Mutating a nanobody against a META domain-containing protein

Our target is a META domain-containing protein from Hyphomicrobium: MRAFEYAAVTTLMALALSGPSASAEEDIQIAGVTWLAEDIGGAGVVDNVASTLVIDAAGRASGSGGCNRFNGMAKIEDAKIAFGPLATSRKMCPPAVMDQERKFLQALERTSSFEIEGTFLRLLGEDGVALLRLVKSE

Our starting binder is this nanobody: QVQLQESGGGLVQAGGSLRLSCAASAALSSLDFTGWYRQAPGKERAAAAAAWNNGQDWAADSVKGRFTISRDNAKNTVYLQMNSLKPEDTAVYYCAALNFRRYGFSYWGQGTQVTVSS

Structure prediction before any mutation:
């Protein structure tokens, strides 16, 4: 019955990379930013018609569909995001603008997750299909 | 297609209460979001109170503690209990719902007027 030992082993590693990587948190990057749509469903956007999205820290979503302003709620959990019903004003615009607005708002309502890379945001449907590509604006 | 019909609006004195009802034509379990939006005179329609399918509730700061959303699955009805009503709560109230799965469609009721007299 002898015992043993010694020692010692410590210096293990560690941990401690207290160095923050320079990466920002994903949730902070999507909120507080104005996102401008560059592509809706693979079809681009109409010249001079801006479809925009802002999500605030309380989970409100707002912006312009192209003709009308909208607002609603967003729920964000990690890389998942869901939009509730989007209330809009009721202005009339030319058909191409109204078509972009409808497609943009429908894409928001079908979104289930997101990816951010640099100044770009992709909103993805449940199958992982890209529904929107947006760029940071300001 | 889900149809939503609001009822229970009306005229009430400040400090009073109302309960709004929203009857849905489909089982509430098929809806991932239910909520109440309101449009006050001269303002945009905005969310007042909502419930997500994971049980998470939300209420606007202006109505927190006064408005409570609930549901009765057997009646396919969503409720908004509004207490301690104030004149600034005067608005048309809309029930809204969404199914997130592959269709992503939102559904809206036609609205019910709530008027709070001072």
């Amino acid at each position: 019955m002898r015992a043993f030992e010694y020692a010692a082993v410590t210096t293990l590693m560690a941990l401690a990379l207290s160095g923050p990587s320079a990466s920002a948190e994903e949730d902070i990057q999507i909120a507080g930013v104005t996102w401008l749509a560059e592509d809706i469903g693979g079809a681009g956007v109409v010249d001079n018609v801006a479809s925009t999205l802002v999500i605030d820290a309380a989970g409100r979503a707002s912006g312009s569909g192209g003709c009308n302003r909208f607002n609603g709620m967003a729920k964000i959990e990690d890389a998942k995001i869901a939009f509730g019903p989007l209330a809009t004003s009721r202005k009339m615009c030319p058909p191409a603008v109204m078509d972009q607005e409808r497609k943009f708002l429908q894409a928001l309502e079908r979104t289930s997750s997101f990816e951010i890379e640099g100044t770009f945001l992709r909103l993805l449907g449940e199958d992982g299909v890209a529904l929107l590509r947006l760029v940071k604006s300001e | 297609q889900v149809q939503l019909q609001e009822s229970g609006g009306g005229l009430v004195q400040a400090g009073g209460s109302l309960r709004l009802s929203c009857a849905a034509s489909a089982a509430l379990s098929s809806l991932d979001f239910t909520g109440w939006y309101r449009q006050a005179p001269g303002k945009e329609r905005a969310a007042a109170a909502a419930a997500w399918n994971n049980g998470q509730d939300w209420a606007a700061d202006s109505v927190k503690g006064r408005f409570t959303i609930s549901r009765d699955n057997a009646k396919n009805t969503v409720y908004l209990q509004m207490n301690s009503l104030k004149p600034e709560d005067t608005a048309v109230y809309y029930c809204a719902a969404l199914n997130f799965r592959r269709y992503g469609f939102s559904y809206w009721g036609q609205g019910t007027q709530v008027t709070v007299s001072s």

Every structure and binding effect here is a prediction, and nothing has been measured. Residues are numbered sequentially along each chain, not by an antibody scheme.

The site centres on the target loop from G84 to R90, with neighbouring strands and a helix alongside. Target P85 is surrounded by binder F33, Y37, A96, L98, S106 and W108, so the framework takes part along with the CDR loops. From CDR2, W52 and W58 both rest against target M73. Each round mutates the running best, which at first is this design.

Round one combines N54→F in CDR2 with A96→V in CDR3. Binder N54 only grazes target K75 and E77, while A96 sits against target P85. The pair scores below the starting design. F54 lies against target K75 and hydrogen-bonds to it through its backbone, and V96 still meets P85, but binder Y37 loses that proline and both CDR2 tryptophans shed contacts. The added bulk may unsettle the fit, though this round cannot separate the mutations.

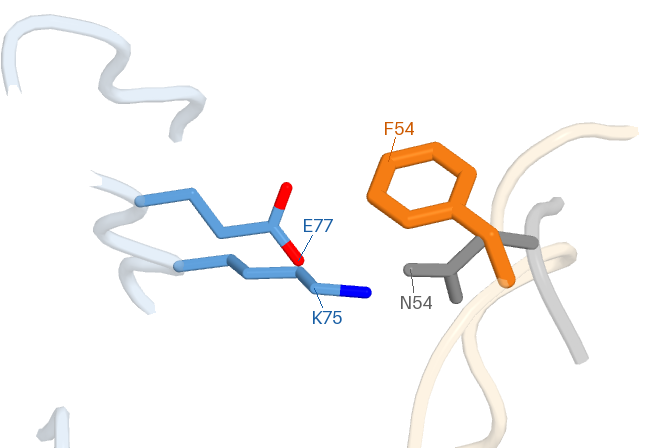
Binder N54→F beside target K75 and E77, with the old side chain gray, the new one orange and target residues blue. Here and below, any dashes link polar atoms that lie close in one sampled model; the discussion ignores those that don't recur across predictions.

Round two is W52→L in CDR2. This tryptophan stretches across target M73, A74, K75, A82, F83 and G84. With leucine, the design scores far below the running best, and no reliable bound structure emerges. Leucine is also hydrophobic, but probably too small to span two strands as the broad ring does.

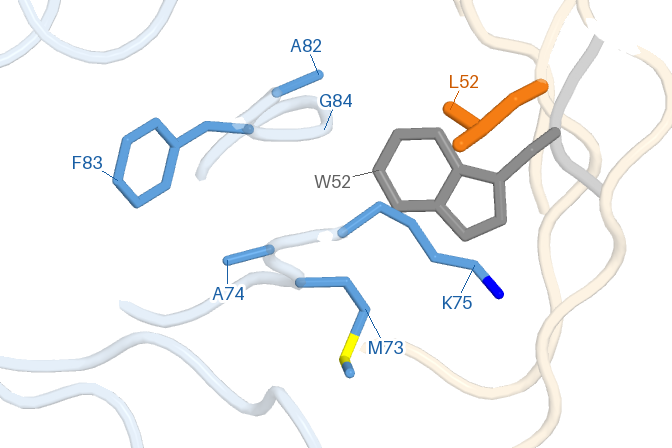
Binder W52→L with target M73 to K75 and A82 to G84.

In round three, CDR3 takes Y103→H and S106→A. The tyrosine brushes target R110, and the serine touches target P85 and hydrogen-bonds to E109. The result scores about level with the running best and is not kept. H103 still brushes R110, and A106 retains the proline contact, which suggests that the serine's hydrogen bond is dispensable.

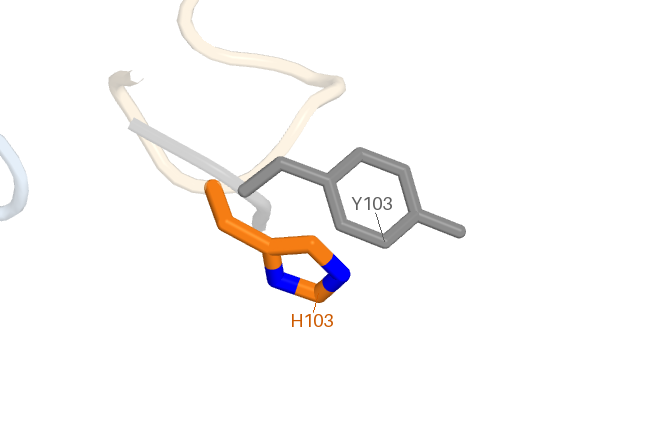
Binder Y103→H, with no target residue near enough to draw.

Round four moves to CDR1 with F33→L, replacing a ring that rests on target G84 and P85. This scores far below the running best, and the binder cannot be placed with confidence. Aromatic rings often stack well on proline, and leucine's shape may fit poorly here, but we have no dependable contacts to check.

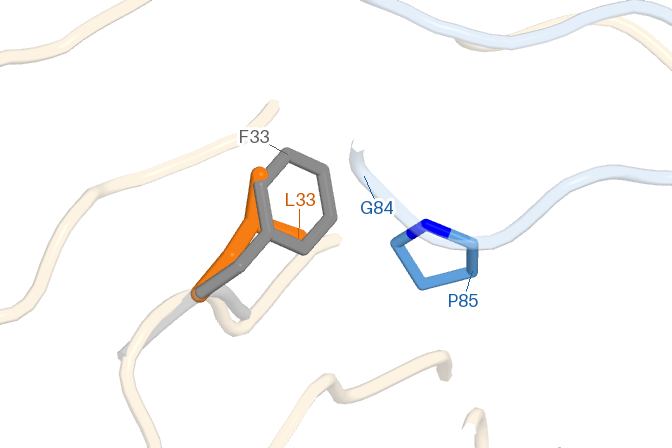
Binder F33→L, laid onto the earlier design's pose, with target G84 and P85.

Round five tries G104→E in CDR3, where the glycine lies just within reach of target E109 and R110. The variant scores far below the running best, with no trustworthy pose. Glutamate may be repelled by target E109, or the loop may need glycine's small size and flexibility.

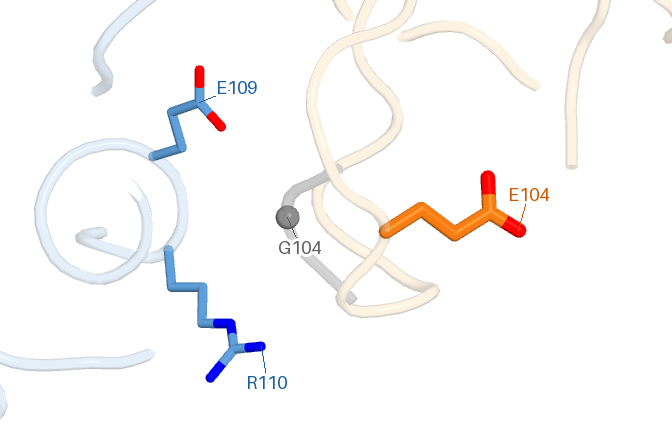
Binder G104→E, overlaid on the earlier design's pose, near target E109 and R110.

Round six pairs W52→F, at the ring spanning the target strands, with G104→A, at the glycine skirting the target helix. Together they score far below the running best, and the binding arrangement is uncertain. The smaller ring, the added methyl group or both could be responsible.

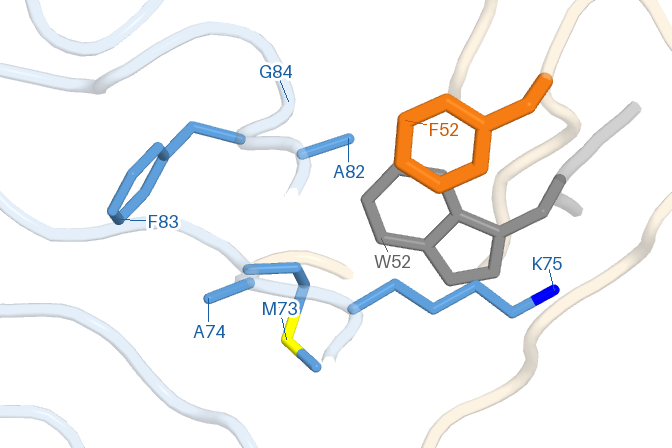
Binder W52→F against target M73 to K75 and A82 to G84.

In round seven, F100→Y adds a hydroxyl to the CDR3 ring touching target A82. It scores about the same as the running best, so F100 stays. Tyrosine keeps that contact and hydrogen-bonds to the backbone of target F83. The new bond may only repay the cost of taking the hydroxyl out of water.

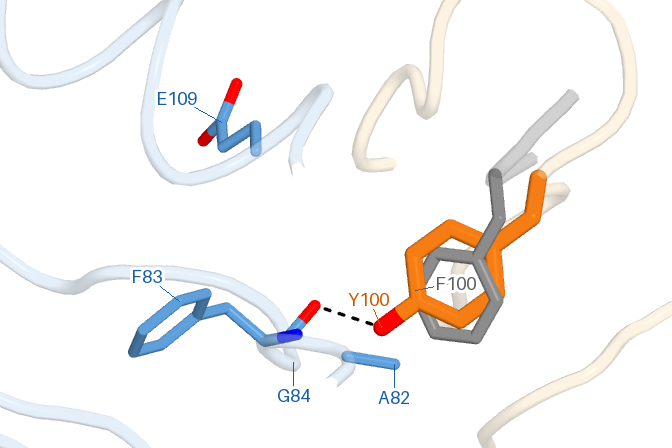
Binder F100→Y with target A82, F83, G84 and E109.

Round eight, R101→G, removes a CDR3 side chain that has no lasting contact with the target. The design scores roughly even with the running best and is set aside. Glycine makes no steady contact either, although binder L98 now reaches target E109. The arginine apparently contributes little.

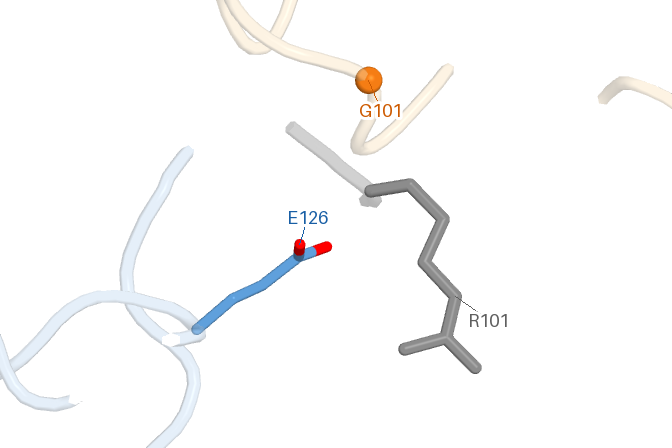
Binder R101→G near target E126.

Round nine makes A59→Y in CDR2, another position without a steady target contact. This scores above the starting design and becomes the running best. Tyrosine does not engage the target either, and binder Y37 and W52 lose touch with target A87 and A74 respectively. The contacts do not explain the gain.

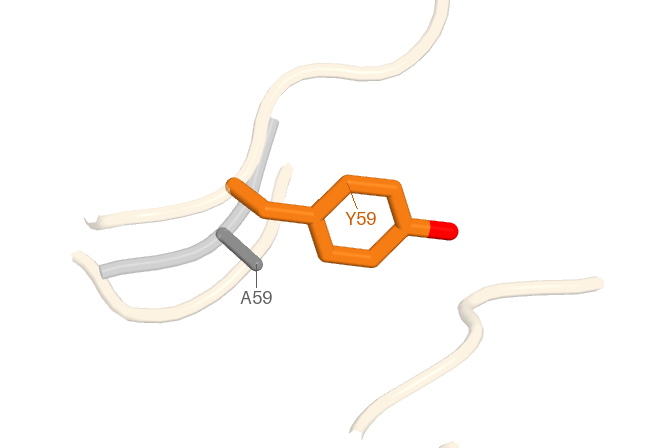
Binder A59→Y, with no target residue close enough to show.

Round ten changes its neighbour, W58→Q. The tryptophan lies against target R60 and M73 and hydrogen-bonds to the backbone of target A58. Glutamine scores above the running best, so we carry it forward with Y59. It keeps the M73 contact and the A58 bond, and adds a bond to the backbone of target A74. In the framework, binder Y37 regains target A87, binder E44 meets target S89, and the backbone of binder A47 bonds to target N71. A slimmer side chain that can both donate and accept hydrogen bonds plausibly lets this face settle closer.

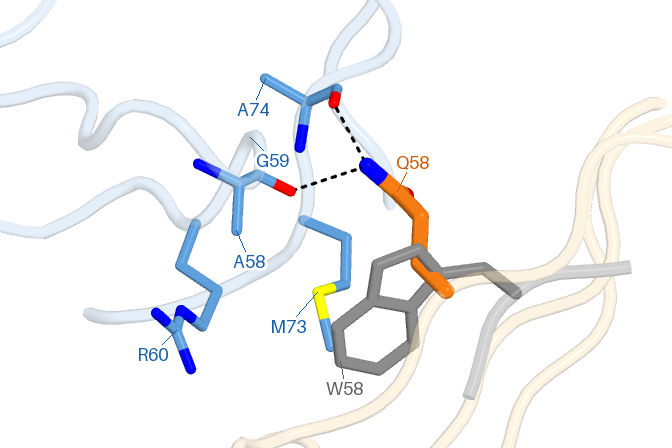
Binder W58→Q among target A58, G59, R60, M73 and A74.

Round eleven brings W52→Q and Q56→D, both in CDR2. W52 covers the target strands around M73 and F83, and Q56 leans on target K75. The pair scores far below the running best. Q52 holds only K75, D56 has no steady partner, and binder N54 loses a hydrogen bond to target E77. Binder F33 spreads onto target A82 and F83, apparently without compensating. Losing the large ring is the likely cause, given round two, though the aspartate may contribute.

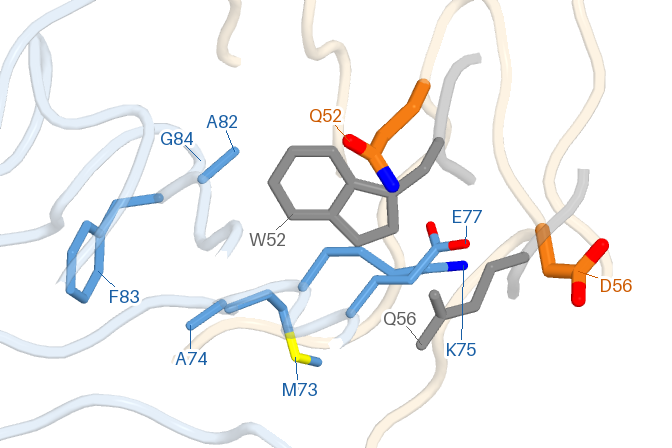
Binder W52→Q and Q56→D with target M73 to K75, E77 and A82 to G84.

Round twelve is A96→K, at the small CDR3 residue touching target P85. Lysine scores far below the running best and leaves no convincing model of the complex. The snug, largely hydrophobic space around the proline probably cannot house a long, charged side chain.

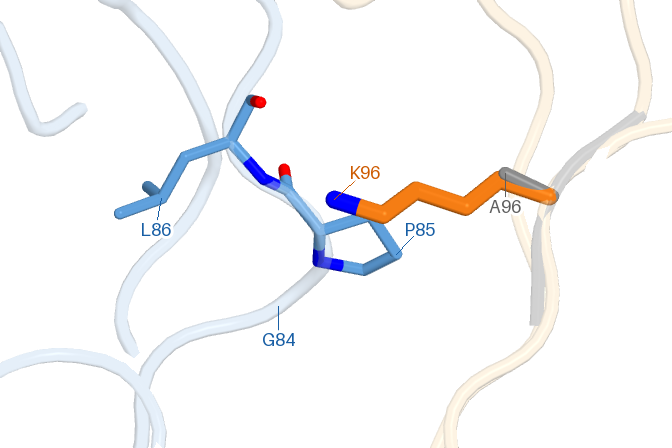
Binder A96→K, laid onto the earlier design's pose, beside target G84, P85 and L86.

Round thirteen tries N54→F alone, in a design where the asparagine hydrogen-bonds to target E77. It scores below the running best. The ring touches target K75, E77 and A82, and binder Q56 and Q58 gain contacts with K75, but the E77 bond is gone and binder Y37 loses target A87. This charged patch seems to prefer a polar partner to extra hydrophobic surface, which also fits round one.

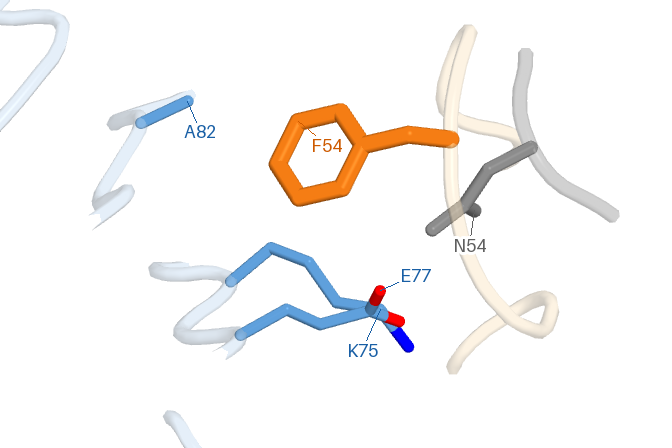
Binder N54→F with target K75, E77 and A82.

Round fourteen, Q58→L, replaces the glutamine that touches target M73 and links the backbones of target A58 and A74. The design scores far below the running best. Leucine keeps the methionine contact but can form neither hydrogen bond. Binder N54 also loses its bond to target E77, while the backbone of binder N53 gains one to target K75. Since leucine and glutamine are similar in size, the amide is probably what matters.

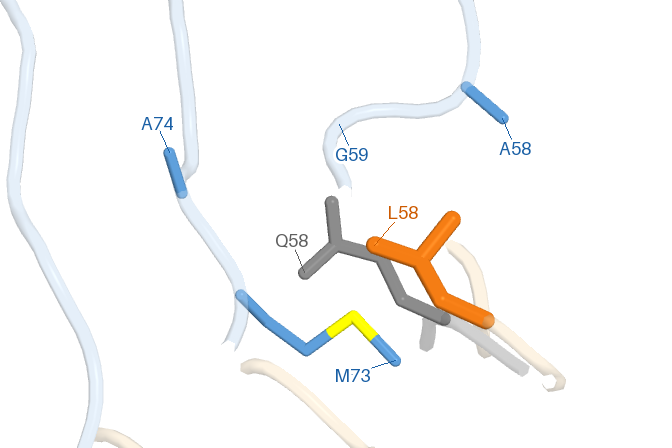
Binder Q58→L beside target A58, G59, M73 and A74.

Round fifteen makes L98→R and Y103→W in CDR3. The leucine rests on target G84 and P85, and the tyrosine on target R110. This pair scores above the running best, and both mutations are kept. R98 preserves leucine's contacts, lies along target E109, and hydrogen-bonds to the backbones of target F83 and E109. W103 covers target R110, S112 and E126, and hydrogen-bonds to E126. Each adds polar bonds while retaining its packing, so either could account for the gain.

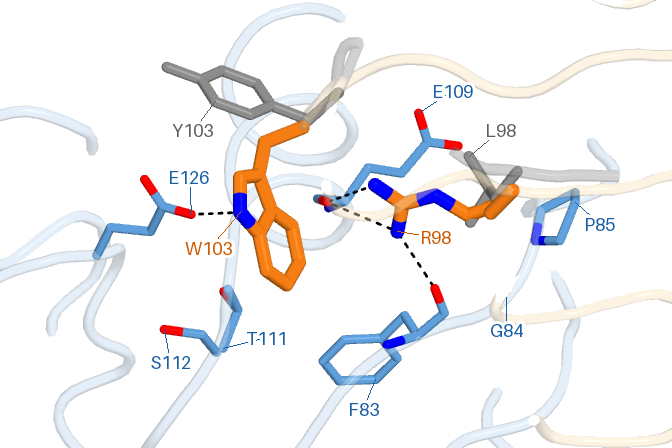
Binder L98→R and Y103→W with target F83 to P85, E109, T111, S112 and E126.

Round sixteen combines F33→V, at the ring on target G84 and P85, with W103→Q, at the ring over target R110, S112 and E126. The variant scores about level with the running best, which stays in place. Both new side chains only skim the target, and binder W52 and R98 lose some contacts. However, binder D32 forms a salt bridge with target K75, binder R102 meets target R110, and the backbone of binder S106 bonds to target E109. These may offset the losses. In this setting, at least, neither ring is essential.

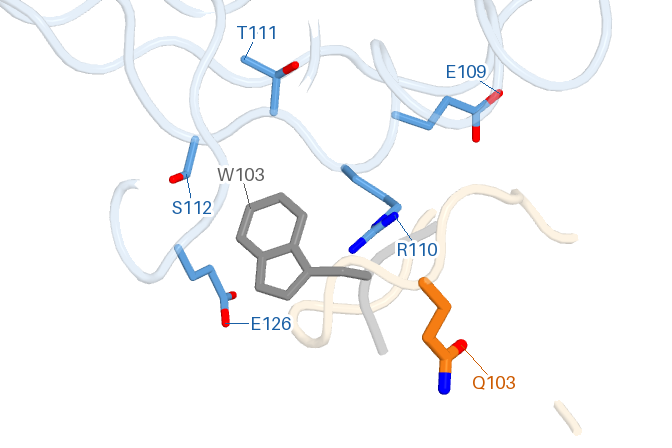
Binder W103→Q near target E109 to S112 and E126.

Round seventeen joins Q58→L with W103→E. The glutamine bonds to the backbones of target A58 and A74, and the tryptophan covers the patch around target E126. Together the mutations score below the running best. L58 keeps only target M73, E103 finds no steady contact, and binder N54 again loses target E77. The missing amide likely hurts, as before. Glutamate might be repelled by target E126, but the drop is milder than in round fourteen, so we cannot assign it a penalty of its own.

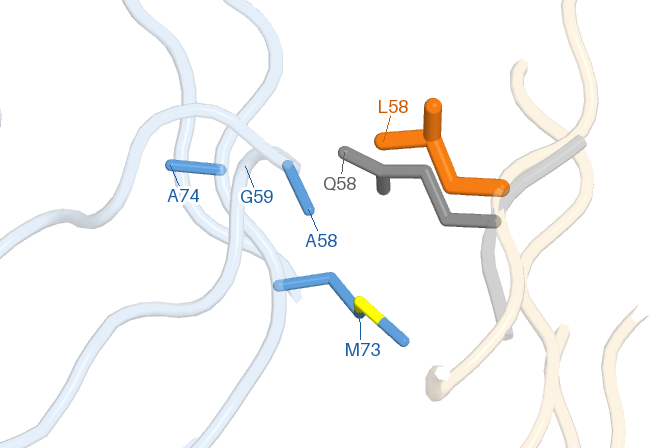
Binder Q58→L with target A58, G59, M73 and A74.

The overall best is the design from round fifteen, carrying W58→Q, A59→Y, L98→R and Y103→W. It scores far above the start, and its interface is confidently predicted. Here is its sequence: QVQLQESGGGLVQAGGSLRLSCAASAALSSLDFTGWYRQAPGKERAAAAAAWNNGQDQYADSVKGRFTISRDNAKNTVYLQMNSLKPEDTAVYYCAARNFRRWGFSYWGQGTQVTVSS

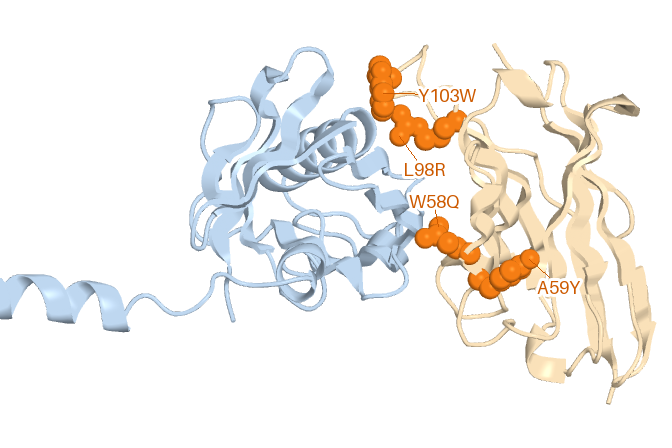
The whole final complex, with the target pale blue, the binder pale orange and the side chains that differ from the start as orange spheres.

So what does this target want? The predictions favor a close-fitting pocket around target P85, built from binder F33, Y37, a small A96, R98, S106 and W108. They favor tryptophan at binder position 52 to span the strands, glutamine at 58 to bond to the target backbone, and a polar asparagine at 54 facing target E77. Binder R98 and W103 help as a pair, and Y59 helps for reasons the contacts leave open.

Binder positions 100, 101, 103 and 106 tolerate some change. Position 33 is less clear, since leucine alone fares badly while valine passes in a later combination. The predictions argue against shrinking binder W52, putting phenylalanine at 54 or leucine at 58, and introducing lysine at 96 or glutamate at 104.